A minibinder against a YHS domain-containing protein

A lysine projects from a helix of the target, a YHS domain-containing protein from Bacteroidota, and offers both a positive tip for pairing and a hydrocarbon stem for packing. Nearby lie leucines, glutamates and a strand bearing an arginine. All structures and binding effects described here are predicted by computation, and none is measured.

The target, possibly one domain of a larger protein: MKNLLYVALFLLSTQSFAQNSDFYTEKGYAVMGYDVVAYFDNHAVAGNKAKYSYKYDGVLFAFSTTENLNKFKADPKQYLPQYGGHCSYAMATKGSKVSPDPEVFEIRDGKLHLFHRKKGLENWLEEGPEKLRDQADKNWAKLTKKE

The starting binder, of 69 residues: QLLNTPSGRSKYYDKKFKELMKRYEEARRNGGSKEELAELIQQIRNLADEEEAADEYFRRNGLDDDDDQ

Modelled complex:
Amino acid sequence: MKNLLYVALFLLSTQSFAQNSDFYTEKGYAVMGYDVVAYFDNHAVAGNKAKYSYKYDGVLFAFSTTENLNKFKADPKQYLPQYGGHCSYAMATKGSKVSPDPEVFEIRDGKLHLFHRKKGLENWLEEGPEKLRDQADKNWAKLTKKE
Amino acid sequence: QLLNTPSGRSKYYDKKFKELMKRYEEARRNGGSKEELAELIQQIRNLADEEEAADEYFRRNGLDDDDDQ
């Protein structure tokens, strides 16, 4: 009786860890712990996980300053990366979730786009980022279709 | 900083790439013409071609130092 109750309680506690699979994460952090607010000032910088972490939609975000943490808390959807932070070029061309390089990005029409490599961003800019964004949006909708 | 290692060349060109992307984003934000933006995209492409040529030059001539970083 006691051992069975302990096993049941242990199993319940381990099932409480849910994470939103739409985001690219490493060790629970979106965008490898880079400050998603800082990108909108054209800075790719790692956040301070110890001082400025915040959980949103089951995923951890790290920020480099108190100000950026507070901006995100006030309006998270303004700063979320497109396609969960997966490579925008791969999403457009293949409909695939490919990891980002957090140093390779662009802001377009107020939206954060990340890329796997510099070459992907170069191709994106040269091939037509607005058209590719429309393709990536369609592909992302298919992958994240909620019913 | 060190162009005679693959990692040193990568760091040098990554810095230059970031500088060009910053100029591109600033130009876009400030309403830059399509011609101005296309010129900046071409400079980004030219930088990539330069990196490729440097990598091939060092590899072809056996000039790379060991790089375990």

That lysine is target K118, initially paired with binder D14 and E51. From the binder's first helix, F17 and M21 rest against target L121, while Y24 and R28 reach the strand at target I107 and R108. From its second helix, I41, I44 and R45 meet target L125, E122 and E126. Each variant is made from the running best, at first the starting binder, and changes are always to the binder.

1. The D14->E, R28->L, I44->T variant is likely to bind the target less avidly than the running best. No reliable bound arrangement emerges, so only the old contacts offer clues. Leucine cannot reproduce the hydrogen bond from R28 to the backbone of target I107, and threonine offers target E122 less hydrocarbon than I44 does. Glutamate keeps the charge facing target K118 but alters its reach.

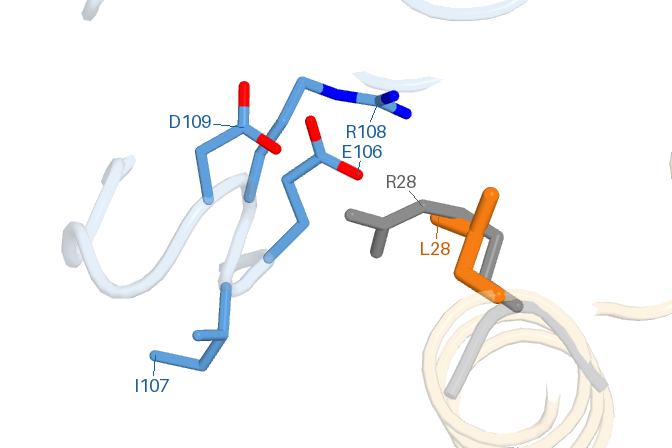
R28->L, overlaid on the earlier pose near target E106, I107 and R108, with the old side chain gray, the new one orange and target residues blue. Throughout, dashed lines are the polar contacts of just the one model drawn; some don't hold up in repeat predictions, and the text doesn't count them.

2. Against the running best, R45->K with A48->V likely wins on binding, by a wide margin. A48 only grazes target E122, whereas valine nestles against target K118 and K119, and binder D49 gains a salt bridge to K119. Position 45 gives up its salt bridges to target E122 and E126, and the lysine simply lies against E122. Better packing plausibly outweighs the lost pairs, though neither change is tested alone. Both carry forward in the new running best.

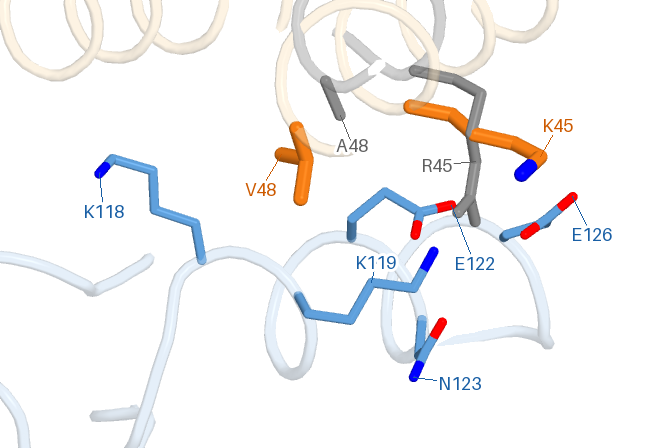
R45->K and A48->V beside target K118, K119, E122 and E126.

3. With F17->M, K45->N and E52->K introduced, the predicted affinity falls sharply. The model cannot place this variant with any certainty. In the running best, F17 covers target K118 and L121, K45 leans on target E122, and E52 pairs with target R117. Losing the ring, shortening position 45 and turning an attraction into a repulsion could each contribute.

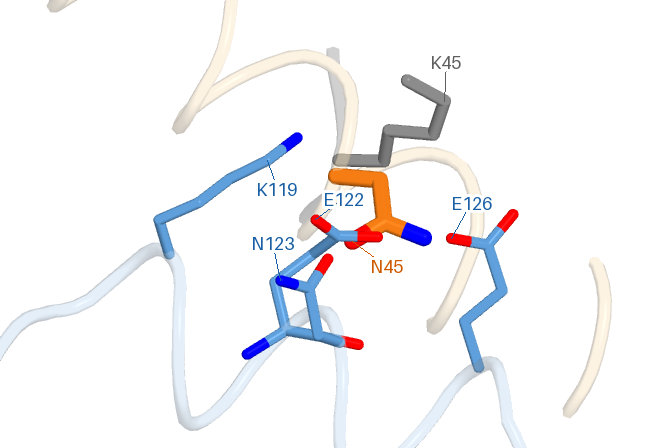
K45->N, overlaid on the earlier pose near target K119, E122 and E126.

4. The status of Y13->M, F17->Y and K45->Q is a predicted affinity far below that of the running best. Again the docking is uncertain. Y13 only brushes target K118, so the other positions seem likelier causes. Tyrosine brings a hydroxyl to the largely nonpolar contact with target K118 and L121, and glutamine removes a positive charge beside target E122.

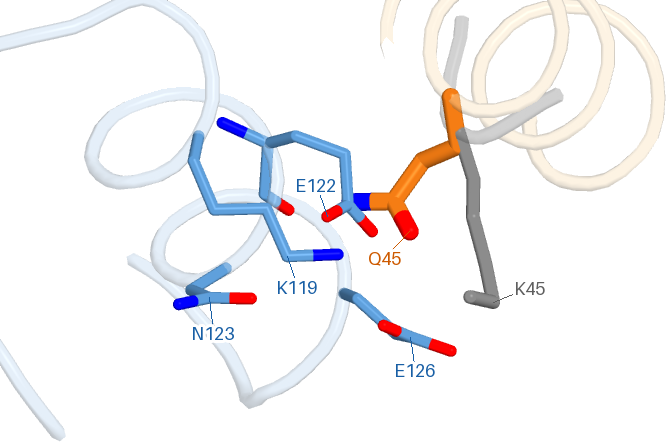
K45->Q, overlaid on the earlier pose near target K119, E122 and E126.

5. The binder with K11->R, I44->M and V48->A is predicted to be a much weaker hit than the running best. Position 11 stays clear of the target, and methionine meets target E122 as isoleucine does. Alanine, however, gives up the packing against target K118 and K119, and the bridge from binder D49 to K119 disappears. A new bridge from binder K45 to target E126 does not compensate. This mirrors variant 2 and suggests that the bulk of valine matters.

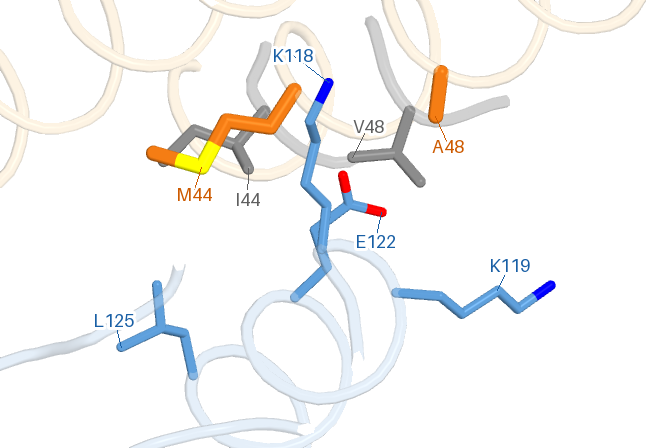
V48->A and I44->M beside target K118, K119, E122 and L125.

6. Probably, K22->T, Y24->N and I41->V leave the binder holding the target less tightly. Threonine adds a hydrogen bond to target N42, valine still meets target L125 and E126, and binder R28 gains a bridge to target E106. Yet asparagine loses the tyrosine's hydrogen bond to target R108 and scarcely reaches L125, while binder D49 comes near the similarly charged target E122. The missing tyrosine is a reasonable suspect.

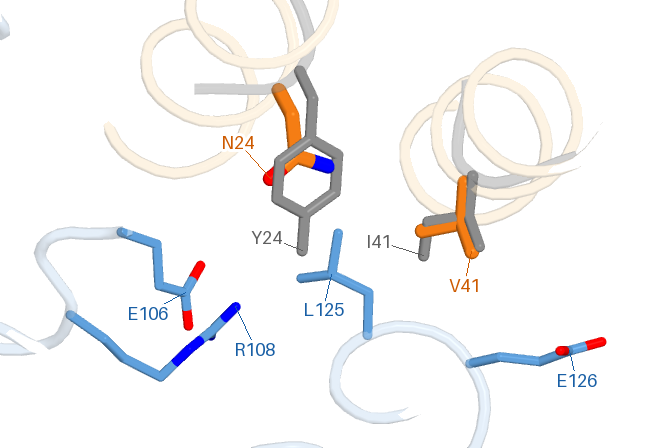
I41->V and Y24->N beside target E106, R108, L125 and E126.

7. The I41->Y, E52->Y variant is likely to bind far less avidly than the running best. Its position on the target is unresolved. I41 fits against target L125 and E126, where a long, rigid ring may be hard to accommodate. Tyrosine at 52 also forfeits the salt bridge to target R117, but the costs cannot be separated.

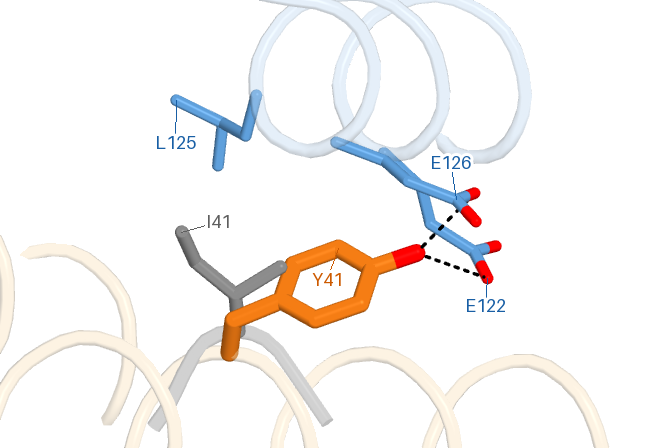
I41->Y beside target E122, L125 and E126.

8. Against the running best, the combination F17->G, R28->K and I44->S likely loses heavily on binding. No dependable complex is predicted. Glycine and serine strip away the hydrocarbon that covers target K118, L121 and E122, and glycine also tends to loosen a helix. Lysine keeps the charge of R28 but lacks its flat guanidinium group, which may suit packing against target R108.

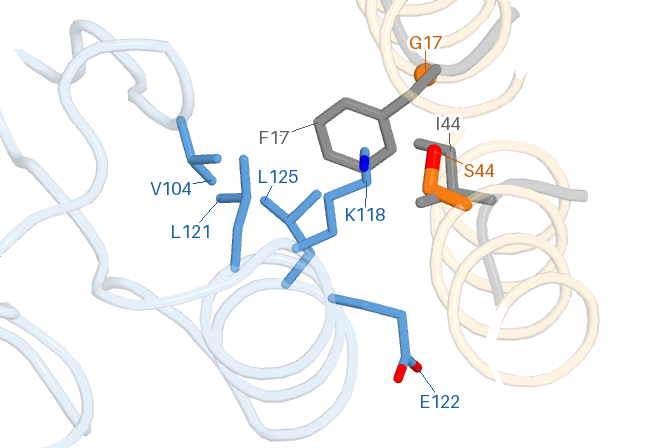
I44->S and F17->G, overlaid on the earlier pose near target K118, L121 and E122.

9. With D14->S, K22->D and E52->M introduced, the predicted affinity rises. Serine holds target K118 by a hydrogen bond in place of a salt bridge. Aspartate hydrogen-bonds to target N42, which K22 hardly reaches, and binder K18 leaves target E103 to bond with the N42 backbone. Methionine trades the bridge to target R117 for packing against target K119. Exposed salt bridges often contribute little because water competes for them, which may explain why these exchanges pay off collectively. All three changes join the running best.

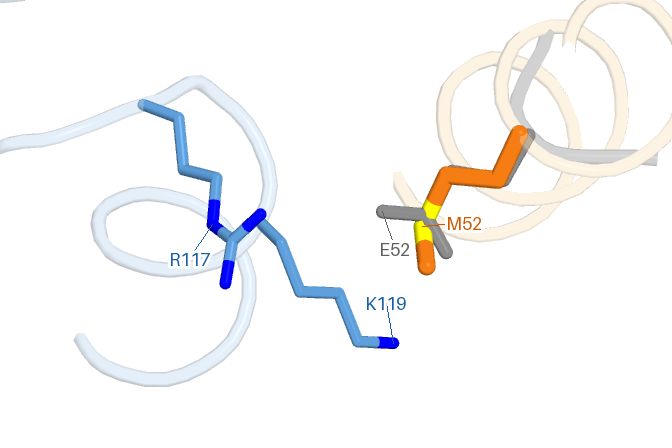
E52->M beside target R117 and K119.

10. For S10->P, K18->W and E51->K, the computed affinity is greatly diminished versus the running best. The variant finds no convincing seat on the target. S10 makes no lasting contact, but proline can disrupt its helix. Tryptophan replaces the lysine that bonds to the backbone of target N42, and lysine at 51 confronts target K118 with its own charge where a salt bridge stood.

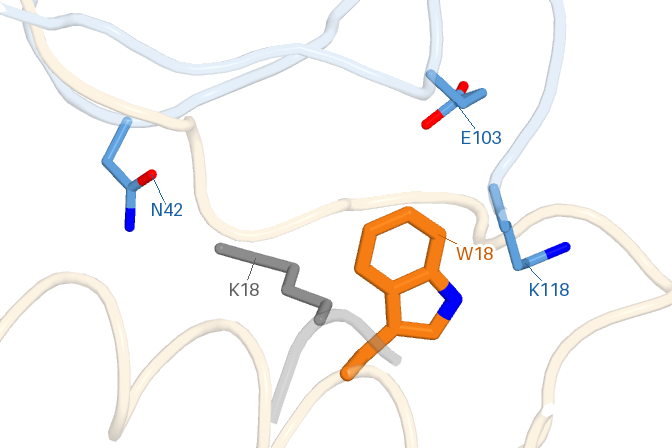
K18->W, overlaid on the earlier pose near target N42, E103 and K118.

11. The binder with M21->G and E25->A is expected to be a far weaker hit than the running best. Glycine abandons the contact that M21 makes across target L121 and L125. Binder R28 also loses its bond to target I107, and binder M52 its contact with target K119, suggesting that the wider interface shifts. Alanine removes a negative charge from beside target E106, but any benefit is hidden, probably by the loss of the methionine.

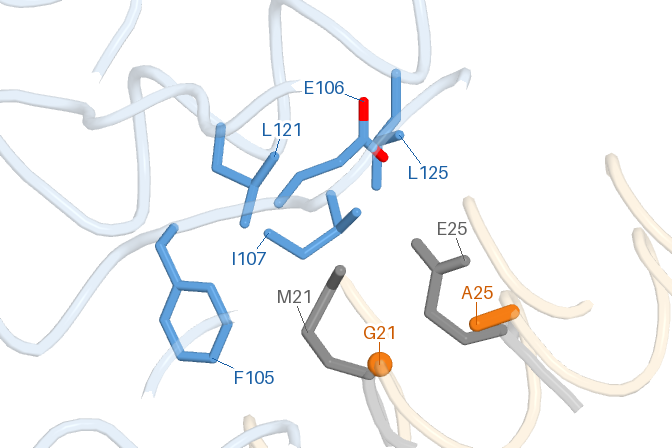
M21->G and E25->A beside target E106, L121 and L125.

12. Probably, M21->I, I44->M and D49->N leave the binder gripping the target much less tightly. The shorter, branched isoleucine reaches target L121 but not L125, and methionine at 44 moves from target E122 to L125. Asparagine loses the bridge to target K119, while binder Y24 and R28 lose their hydrogen bonds to the target strand. New bridges, from binder E25 to target R108 and binder K45 to target E126, do not rescue what looks like a disturbed fit.

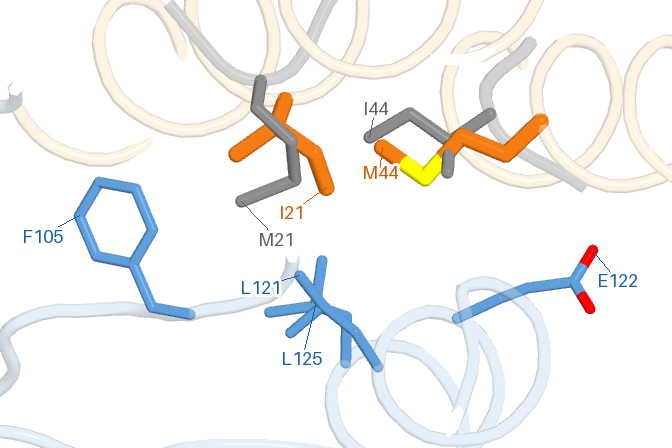
M21->I and I44->M beside target L121, E122 and L125.

13. The P6->K, K15->A variant is likely to bind the target about as well as the running best. Both positions lie in the first helix and neither keeps in touch with the target, before or after, which presumably explains the tolerance. The changes are not carried forward.

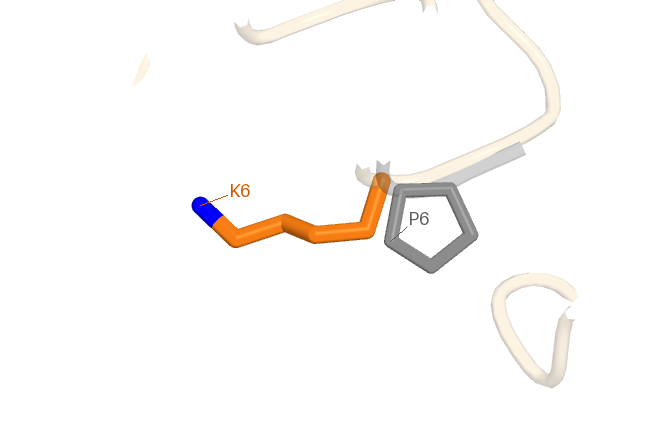
P6->K, with no target residue near enough to be drawn.

14. Against the running best, Y24->W with M52->E likely loses on binding by a large margin. Tryptophan still rests against target L125 but makes no hydrogen bond to target R108, and binder R28 loses its hold on target I107 and R108. Glutamate only skims target K119 and does not recover the earlier bridge to target R117. Since glutamate at 52 is present in an earlier running best, the larger ring may account for much of the loss.

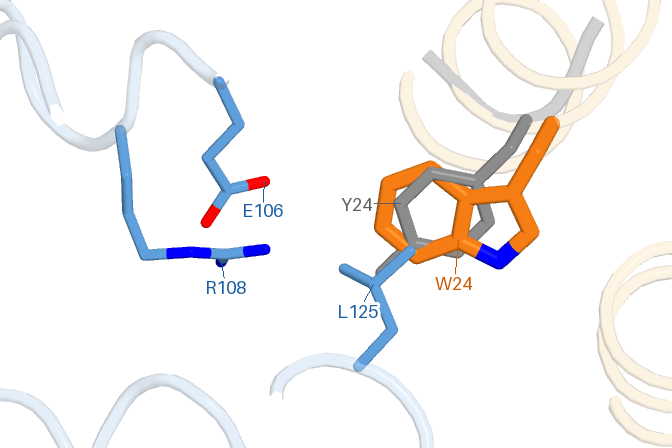
Y24->W beside target E106, R108 and L125.

15. With P6->K, R28->K and K45->S introduced, the modelled affinity drops steeply. Position 6 remains away from the target. K28 keeps the bond to the backbone of target I107 and adds a bridge to target E106, but no longer lies against target R108. Serine hydrogen-bonds to target E122 and E126. Elsewhere, binder F17 gains contact with target V104, binder K18 releases target N42, and binder D49 approaches the negative E122. With such mixed gains and losses, the contacts do not clearly explain so large a drop.

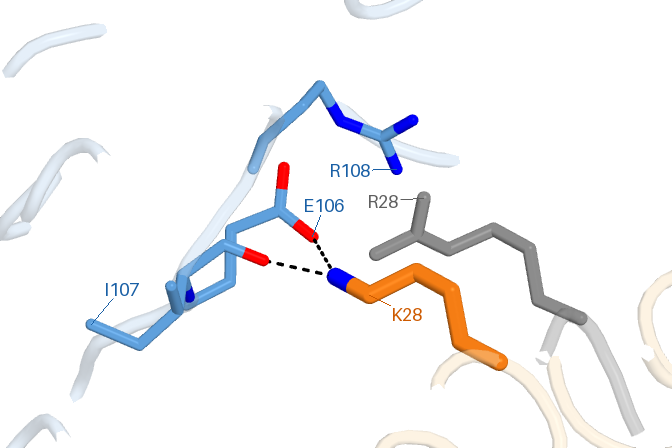
R28->K beside target E106, I107 and R108.

16. The status of S14->E with E51->L is a predicted affinity much reduced from the running best. No trustworthy binding mode appears. Both original residues make polar contacts with target K118. Leucine cannot pair with its charge, and glutamate at 14, also present in variant 1, may be too long for a place where aspartate and serine fit.

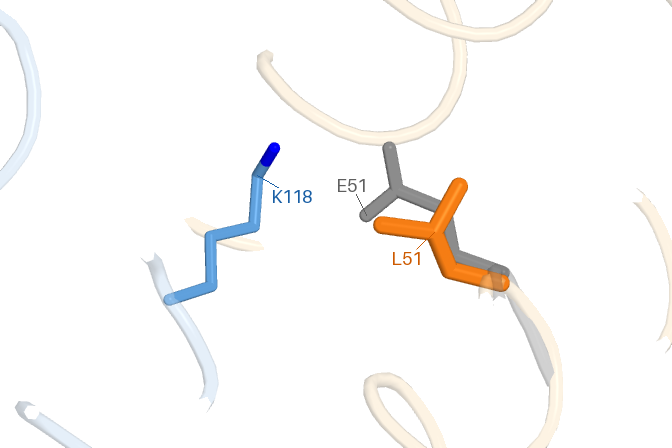
E51->L, overlaid on the earlier pose near target K118.

17. The binder with R28->S, I41->V and I44->E is predicted to be a far weaker hit than the running best. Its placement is too uncertain to give new contacts. Serine is probably too short to reach target I107 and R108, and glutamate at 44 would set a negative charge against target E122. Valine preserves the contacts of position 41 in variant 6, making it the least obvious culprit.

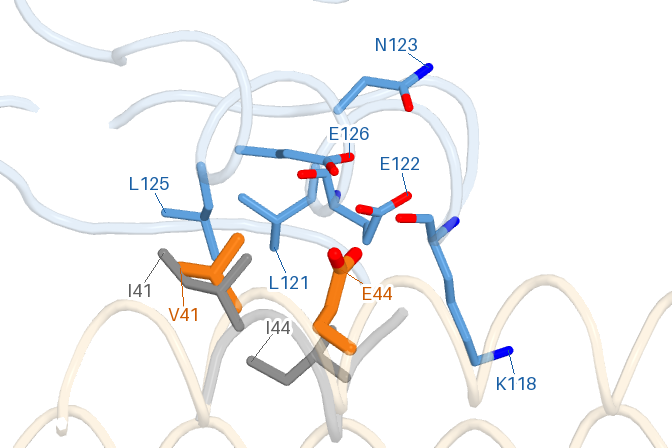
I44->E and I41->V, overlaid on the earlier pose near target E122, L125 and E126.

The best design overall is variant 9, which carries D14->S, K22->D, R45->K, A48->V and E52->M. It has a confidently modelled interface and is predicted to bind far better than the starting binder.

Its sequence: QLLNTPSGRSKYYSKKFKELMDRYEEARRNGGSKEELAELIQQIKNLVDEEMAADEYFRRNGLDDDDDQ

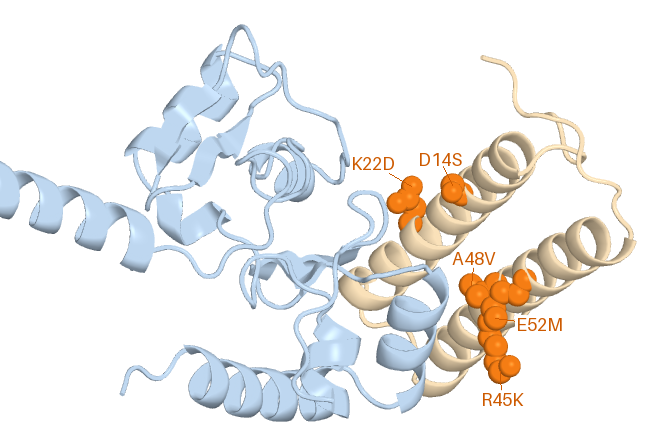
The final complex, with the target pale blue, the binder pale orange and side chains that differ from the start shown as orange spheres.

The predictions favor a binder that covers the target's helix with well-fitted hydrocarbon, although every variant combines changes and individual preferences remain inferences. Binder F17 and M21 cover target L121, and M21, Y24 and I41 cover target L125. The stems of the target's charged residues serve as packing surface too: binder I44 and K45 lie against E122, V48 against K118 and K119, and M52 against K119.

Around this core, the predictions favor acids at binder positions 49 and 51 for target K119 and K118, a short polar residue at 14 for K118, and K18 and D22 for target N42. At the strand they favor binder Y24, whose hydroxyl can bond to target R108, and R28, which bonds to the I107 backbone and lies against R108.

They disfavor glycine or small side chains in the packed core, larger rings at binder positions 24 and 41, a positive charge at 51 and a negative one at 44. Additional salt bridges are a poor guide, since several appear in variants predicted to bind more weakly. On this target, close packing and well-placed hydrogen bonds seem to count for more.